The target is a transketolase C-terminal domain-containing protein from Streptomyces violaceusniger, and the sequence used here may cover just one of its domains.

Target sequence: MEHGTGSDLTLIATGSMVHPALEAAAALTADGYSVGVLDMHTVKPLDETAVLKAARGSRLLMTVEEHNVLGGLGGAVAELISEHGVPVRLHRHGIRDQYSLIGPPTHLYRHYRLDAAGVETEARDLLHAGTR

Starting design, a 94-residue minibinder: SSEAKEFLRFIESELDYFREVFLSKVRKRNKGDPLYYLDPDDEQDRKIIRLFRPLRKLERLVRRIEEGGELSPEDFEEALRLYLELRGAMKELQ

The two are predicted to dock like this:
Amino acid sequence: MEHGTGSDLTLIATGSMVHPALEAAAALTADGYSVGVLDMHTVKPLDETAVLKAARGSRLLMTVEEHNVLGGLGGAVAELISEHGVPVRLHRHGIRDQYSLIGPPTHLYRHYRLDAAGVETEARDLLHAGTR
Amino acid sequence: SSEAKEFLRFIESELDYFREVFLSKVRKRNKGDPLYYLDPDDEQDRKIIRLFRPLRKLERLVRRIEEGGELSPEDFEEALRLYLELRGAMKELQ
């Protein structure tokens, strides 16, 4: 009986990042990881029940957002798990640099590793490091 | 070069179509639940999972050809093999 939360990793994504996260999760699942994706419709208010359930059910959380990770989705999740004392590893994936390159959107997503391949690689690296 | 550009355009269009079918199937399956999980023990979910290795491989190959600017016979044969594998996986999904 599967409850829809990945025990190895839950990707928490919003907006245009939901589709890359779903593709990354499918690829990681093909590699034998248990990976879920939480589609956060809003950051304000955050779906706290869903996030806490994922945090308690997964050994790793990874937020995926196309905006600056400071104060966004990743920040809201970090504050919530800290406030509730949940001992889960959180990685905040997104743009850390306020400067943007000029170019086609697909090129920019590739540069910031916000395409499905970039999300998959980052998550895989974290999953390997987390087992040590 | 002209043939390579036409081939890449065709493959990219097909990849876009495969992704759209995947996302449609996943969203219908979830029926509005914000938590997505593909269960490898479920027959239908296995069909969805099965397409992503060849999809990812073909995307990497296309990207490499685009960056290198040349479509070698070896690259063409590999892309065709992956494309046909994807076509088979999509047929099983639909």

The site centres on a target helix that presents His19, Leu22, Glu23, Ala26, Ala27, Thr29 and Ala30. Nearby lie a strand from Ser34 to Asp39, a loop from Gly4 to Gly6, and a patch including Arg110, Asp115, Ala116 and Glu120. The binder meets this surface with its first two helices and the loop between them.

All structures and binding effects described here are computed, not measured. Each step edits the binder and is compared with the reference, the best design so far.

## Step 1: Y37W and R56Q

How does the binder fare with Y37W in its loop and R56Q in its second helix? Predicted affinity falls sharply. In the reference, Tyr37 rests against the target's Gly4, Gly6 and Val35, while Arg56 forms a salt bridge with the target's Glu120. Tryptophan needs more room and glutamine has no charge, but the variant has no reliable pose, and either edit could be responsible.

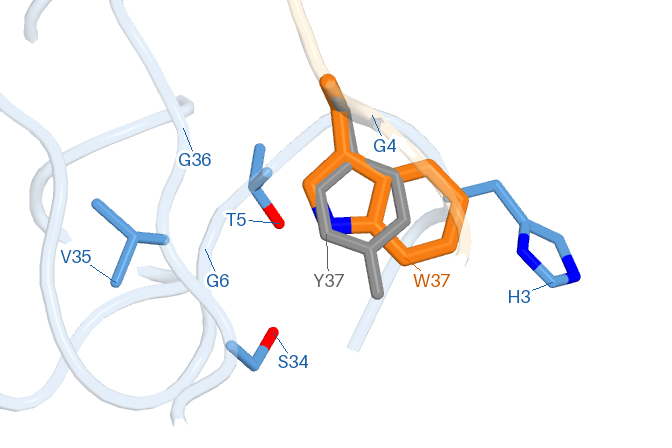
Y37W near the target's Gly4, Gly6 and Val35, with the old side chain gray, the new one orange and target residues blue. Dashes in these pictures mark polar contacts in a single prediction; the text counts only contacts that most of the models share.

## Step 2: R19E and P34L

What follows from R19E in the first helix and P34L in the loop? The design ranks far worse. Arg19 lies against the target's Glu23, where a glutamate could be repelled. Pro34 touches the target's Leu38 and shares a backbone hydrogen bond with its Asp39, an arrangement that leucine might loosen. No dependable complex emerges to separate these possibilities.

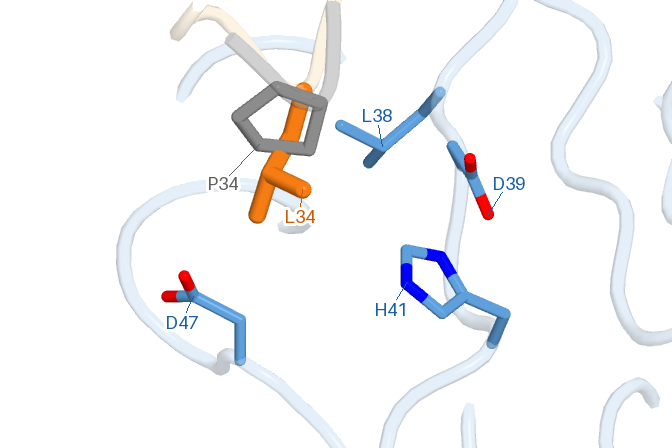
P34L beside the target's Leu38, Asp39 and His41.

## Step 3: L23Y and Y37M

What happens when L23Y is paired with Y37M? Predicted binding is greatly reduced. The binder's Leu23 sits against the target's His19 and Leu22, where tyrosine may be too bulky, and methionine replaces the flat ring of Tyr37 with a flexible chain. The variant's placement is uncertain, and neither edit is isolated.

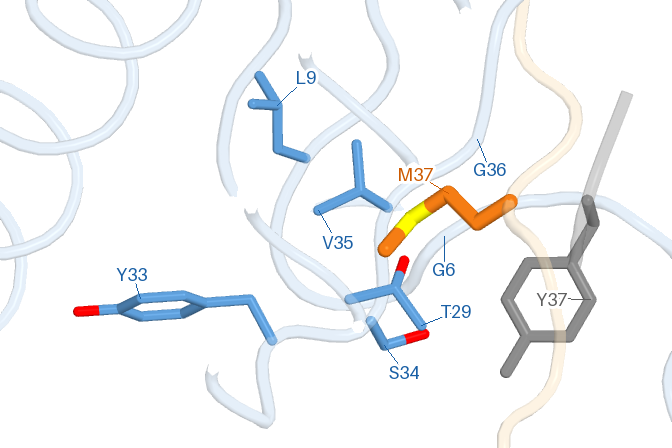
Y37M, laid onto the earlier design's pose, near the target's Gly6, Ser34 and Val35.

## Step 4: P34S

What does P34S do alone? Predicted affinity decreases steeply, and no convincing pose remains. Serine could in principle keep the backbone hydrogen bond to the target's Asp39, but it lacks proline's rigid ring. Together with the leucine variant, this suggests that proline holds the loop in a shape that suits the target strand.

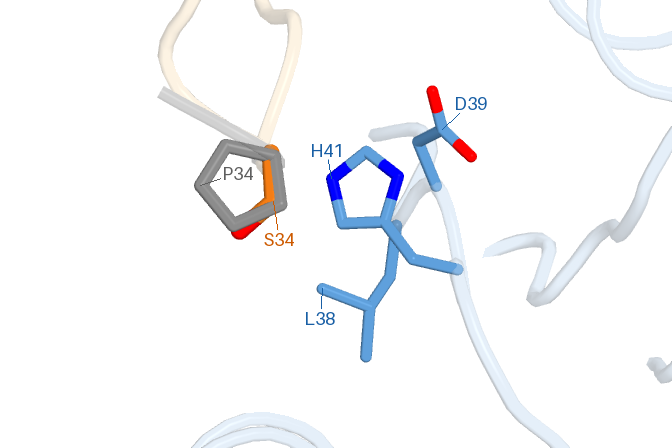
P34S next to the target's Leu38, Asp39 and His41.

## Step 5: D39E

How does the design respond to D39E in the loop? It ranks much worse and cannot be placed with confidence. The binder's Asp39 has no lasting contact with the target, so contacts do not explain the result. Glutamate keeps the charge but is longer, and perhaps the shorter side chain supports the loop's own shape.

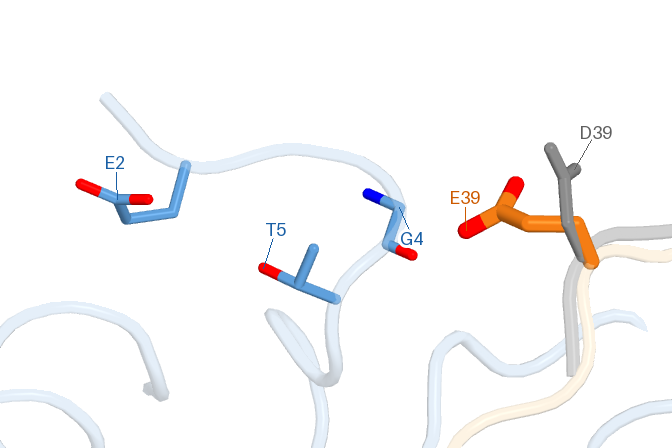
D39E with the target's Glu2, Gly4 and Thr5.

## Step 6: F52N

What is the effect of F52N in the second helix? Predicted binding is reduced. Phe52 covers the target's Glu23 and Ala26, whereas the asparagine variant has no trustworthy pose. A small polar side chain is probably a poor cover for this alanine-rich helix face.

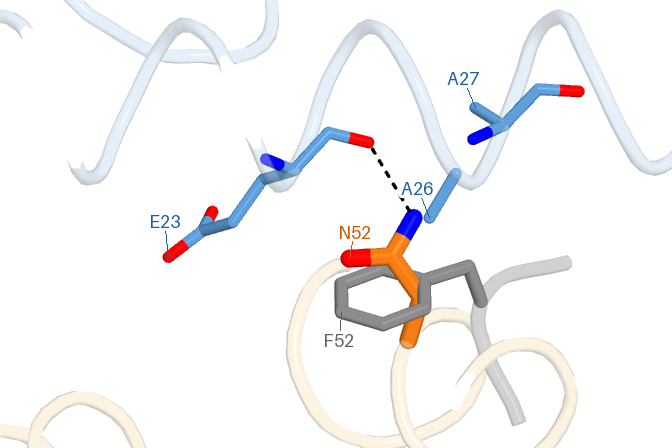
F52N facing the target's Glu23, Ala26 and Ala27.

## Step 7: R56L

Where does R56L leave the design? Predicted affinity falls a long way, with no well-defined complex. Leucine cannot form the salt bridge that Arg56 makes with the target's Glu120, and it may be too short to offer much packing in exchange.

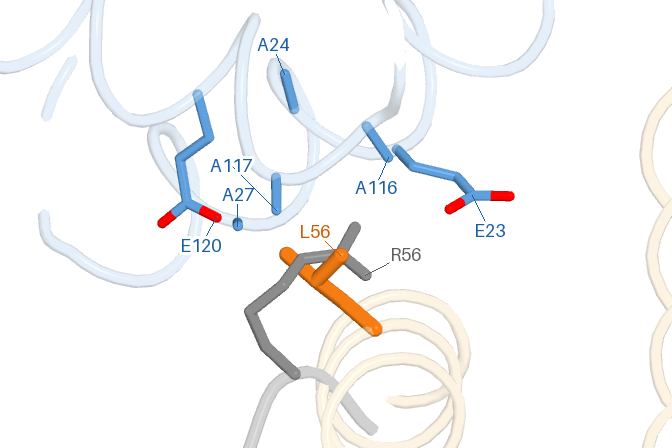
R56L near the target's Glu23, Ala27, Ala116 and Glu120.

## Step 8: F52N and R56Q

How do F52N and R56Q behave together? The pair ranks far worse. It removes both the ring over the target's Ala26 and the charge that pairs with its Glu120, and the pose is unresolved. The drop exceeds that of F52N alone, suggesting that glutamine adds a cost of its own here.

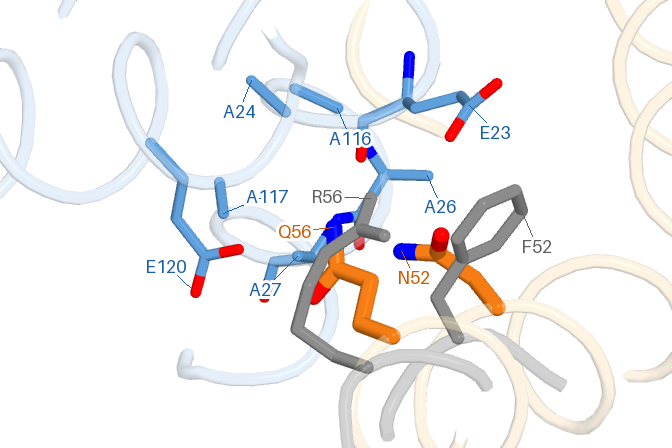
R56Q and F52N, laid onto the earlier design's pose, with the target's Glu23, Ala26 and Glu120.

## Step 9: R19Y and R56M

What comes of combining R19Y with R56M? Predicted affinity decreases markedly. The binder loses arginines next to the target's Glu23 and Glu120, so it may match these acidic groups less well. Without a credible pose or a test of each edit alone, the loss cannot be apportioned.

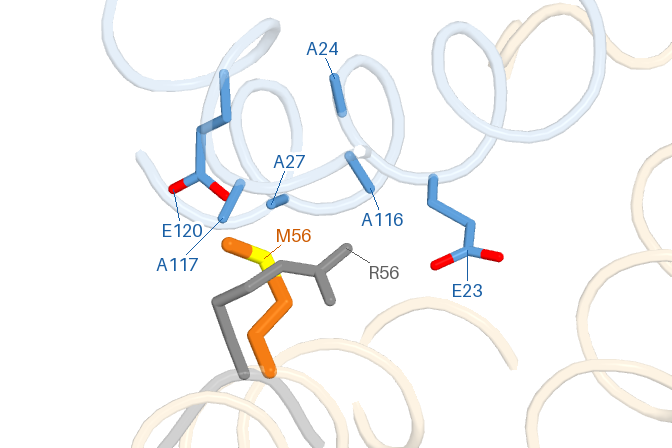
R56M, laid onto the earlier design's pose, near the target's Glu23, Ala116 and Glu120.

## Step 10: D39S and R53Y

How does D39S in the loop fare alongside R53Y in the second helix? Predicted binding is strongly reduced, and the binder's position becomes uncertain. Neither original residue touches the target consistently, so contacts offer no explanation. The result fits a structural role for the binder's Asp39, though R53Y may contribute.

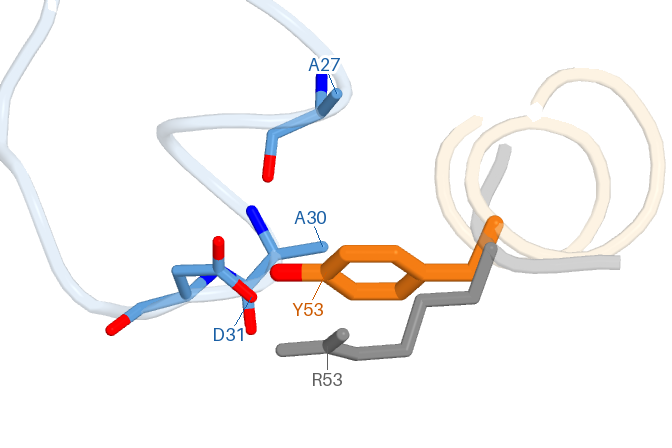
R53Y, laid onto the earlier design's pose, beside the target's Ala27, Ala30 and Asp31.

## Step 11: R27Y

What does R27Y in the first helix do? Predicted affinity rises, and this design becomes the reference. Arg27 makes a hydrogen bond to the target's His19. Tyrosine also makes one, while laying its ring against His19 and Leu22, so it probably helps by adding packing to a polar contact. Elsewhere, the binder's Arg19 gains a salt bridge with Glu23, its Tyr37 reaches Thr5, and its Phe52 reaches Ala27.

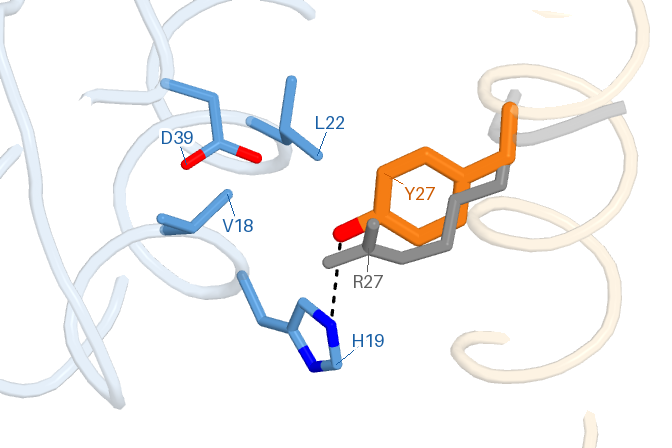
R27Y beside the target's Val18, His19 and Leu22.

## Step 12: I49M

How does I49M in the second helix compare? It ranks far worse. Methionine touches the target's Thr29 and Ala30, just as isoleucine does. In the binder's loop, Leu38 loses contact with the target's Ala26 and Leu35 gains contact with its Gly36. These shifts hardly explain so large a drop, though the stiffer, branched isoleucine may seat the helix and loop better.

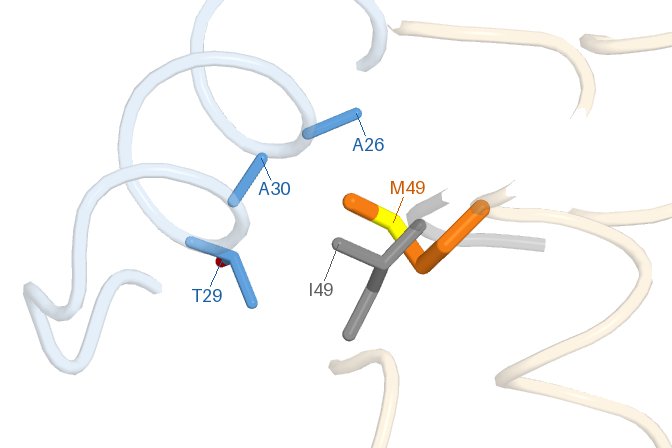
I49M against the target's Ala26, Thr29 and Ala30.

## Step 13: L38F

What results from L38F in the loop? Predicted binding is improved, and the edit joins R27Y in the reference. The binder's Leu38 touches only the target's Ala26, while phenylalanine spreads across Ala25, Ala26 and Thr29. These small side chains seem to leave room for a broad ring. Nearby, Pro34 gains packing against the target's Asp39, and Tyr37 slips away from its Val35.

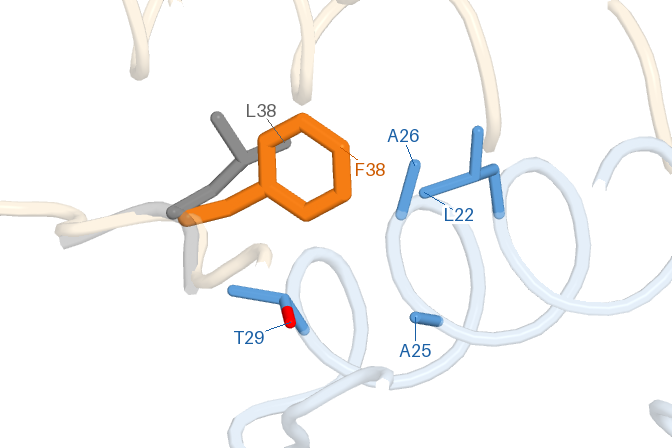
L38F over the target's Ala25, Ala26 and Thr29.

## Step 14: L23I and R56F

What happens with L23I and R56F together? Predicted affinity increases, and both edits are carried forward. Ile23 keeps contact with the target's His19 but leaves its Leu22, as does the binder's Tyr27. Phe56 gives up the salt bridge to Glu120 and instead lies across the target's Glu23, Ala27, Ala116 and Glu120.

The salt bridge is therefore dispensable in this design. A ring may span the patch in a way that leucine, methionine and glutamine cannot. However, those were tried in the starting design, and R56F is not tested apart from L23I, so the gain belongs to the pair.

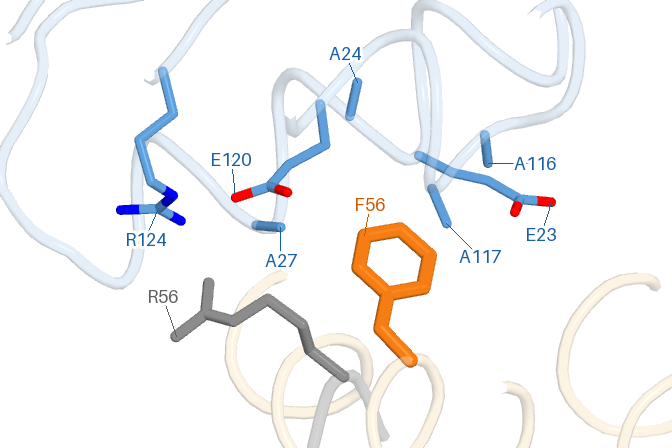
R56F among the target's Glu23, Ala27, Ala116 and Glu120.

## Step 15: R63Y

What difference does R63Y in the second helix make? Predicted binding is essentially unchanged, so the reference stays. Arg63 lies against the target's Arg110, bringing like charges together. Tyrosine keeps the contact without the charge, which suggests that the repulsion costs little or that its removal is offset.

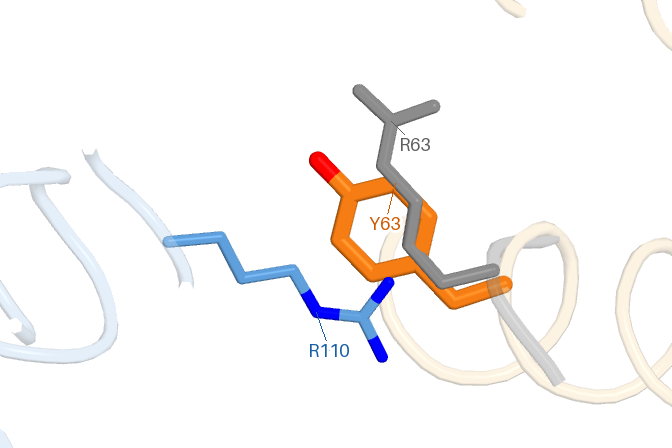
R63Y next to the target's Arg110.

## Step 16: Y37V and R63Y

How does Y37V fare in company with R63Y? The design ranks about the same, and neither edit is kept. Tyr63 again touches the target's Arg110. Val37 meets the target's Thr5, in place of tyrosine's contacts with Gly4, Gly6 and Val35. Since R63Y alone is roughly neutral, position 37 appears not to need a ring in this design.

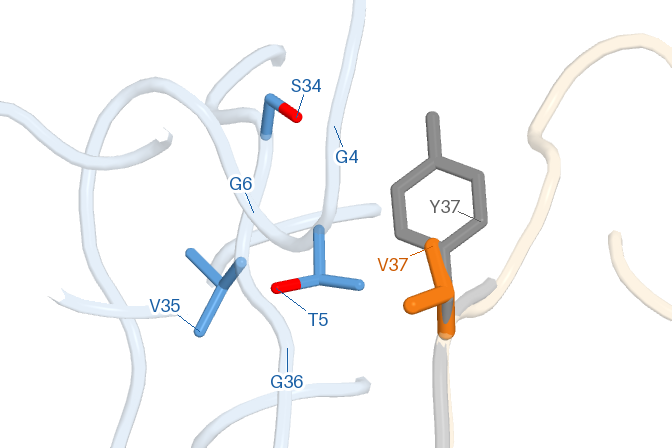
Y37V near the target's Gly4, Thr5, Gly6 and Val35.

## Step 17: Y36I

What does Y36I in the loop do? Predicted affinity falls, and the edit is dropped. Like tyrosine, isoleucine touches the target's Leu22 and keeps a backbone hydrogen bond with its Val37. However, the binder's Tyr27 loses its hydrogen bond to His19 while regaining contact with Leu22, and Pro34 stops packing against the target's Asp39. The ring of Tyr36 may help hold these neighbours in place.

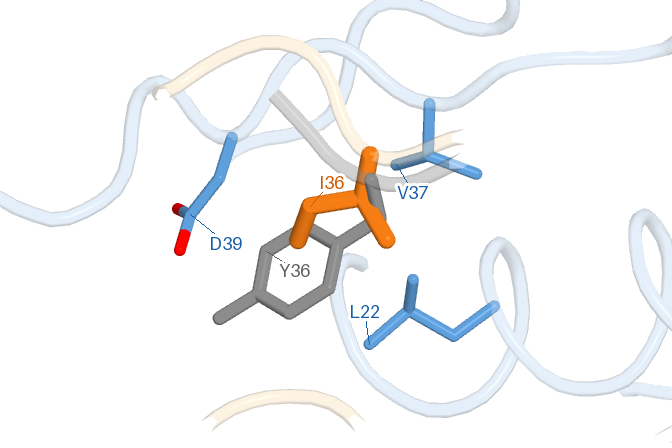
Y36I beside the target's Leu22, Val37 and Asp39.

## The resulting design

The best design overall comes from step 14 and carries L23I, R27Y, L38F and R56F. It ranks far better than the start, and its interface is predicted with confidence.

Final sequence: SSEAKEFLRFIESELDYFREVFISKVYKRNKGDPLYYFDPDDEQDRKIIRLFRPLFKLERLVRRIEEGGELSPEDFEEALRLYLELRGAMKELQ

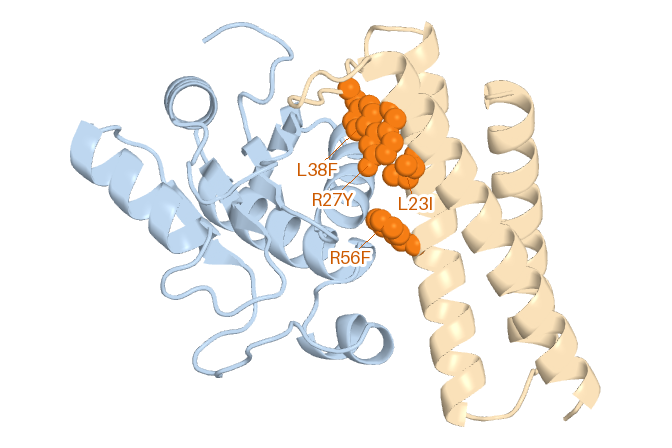
The whole final complex, with the target pale blue, the binder pale orange and side chains that differ from the start as orange spheres.

## What this target wants

The predictions favor broad nonpolar cover for the target's alanine-rich helix. The binder's Phe22, Phe38 and Phe52 gather around Ala26, with branched Ile49 at Thr29 and Ala30. Phe56, favored together with Ile23, extends this cover to Ala116 and Glu120. At the target's His19, the preferred partner is Tyr27, which both packs and hydrogen bonds.

They also favor preserving the binder's loop. Pro34 and Tyr36 make backbone hydrogen bonds to the target strand, and Asp39 seems to matter without a steady target contact. The binder's Arg19 and Arg53 end up in salt bridges with the target's Glu23 and Asp31, though neither is tested alone. Position 63 tolerates tyrosine, and position 37 tolerates valine alongside it.

The predictions argue against serine at binder position 34, isoleucine at 36, glutamate at 39, methionine at 49, asparagine at 52 and leucine at 56. Even an edit that preserves charge or nonpolar character can be costly in this modelled interface.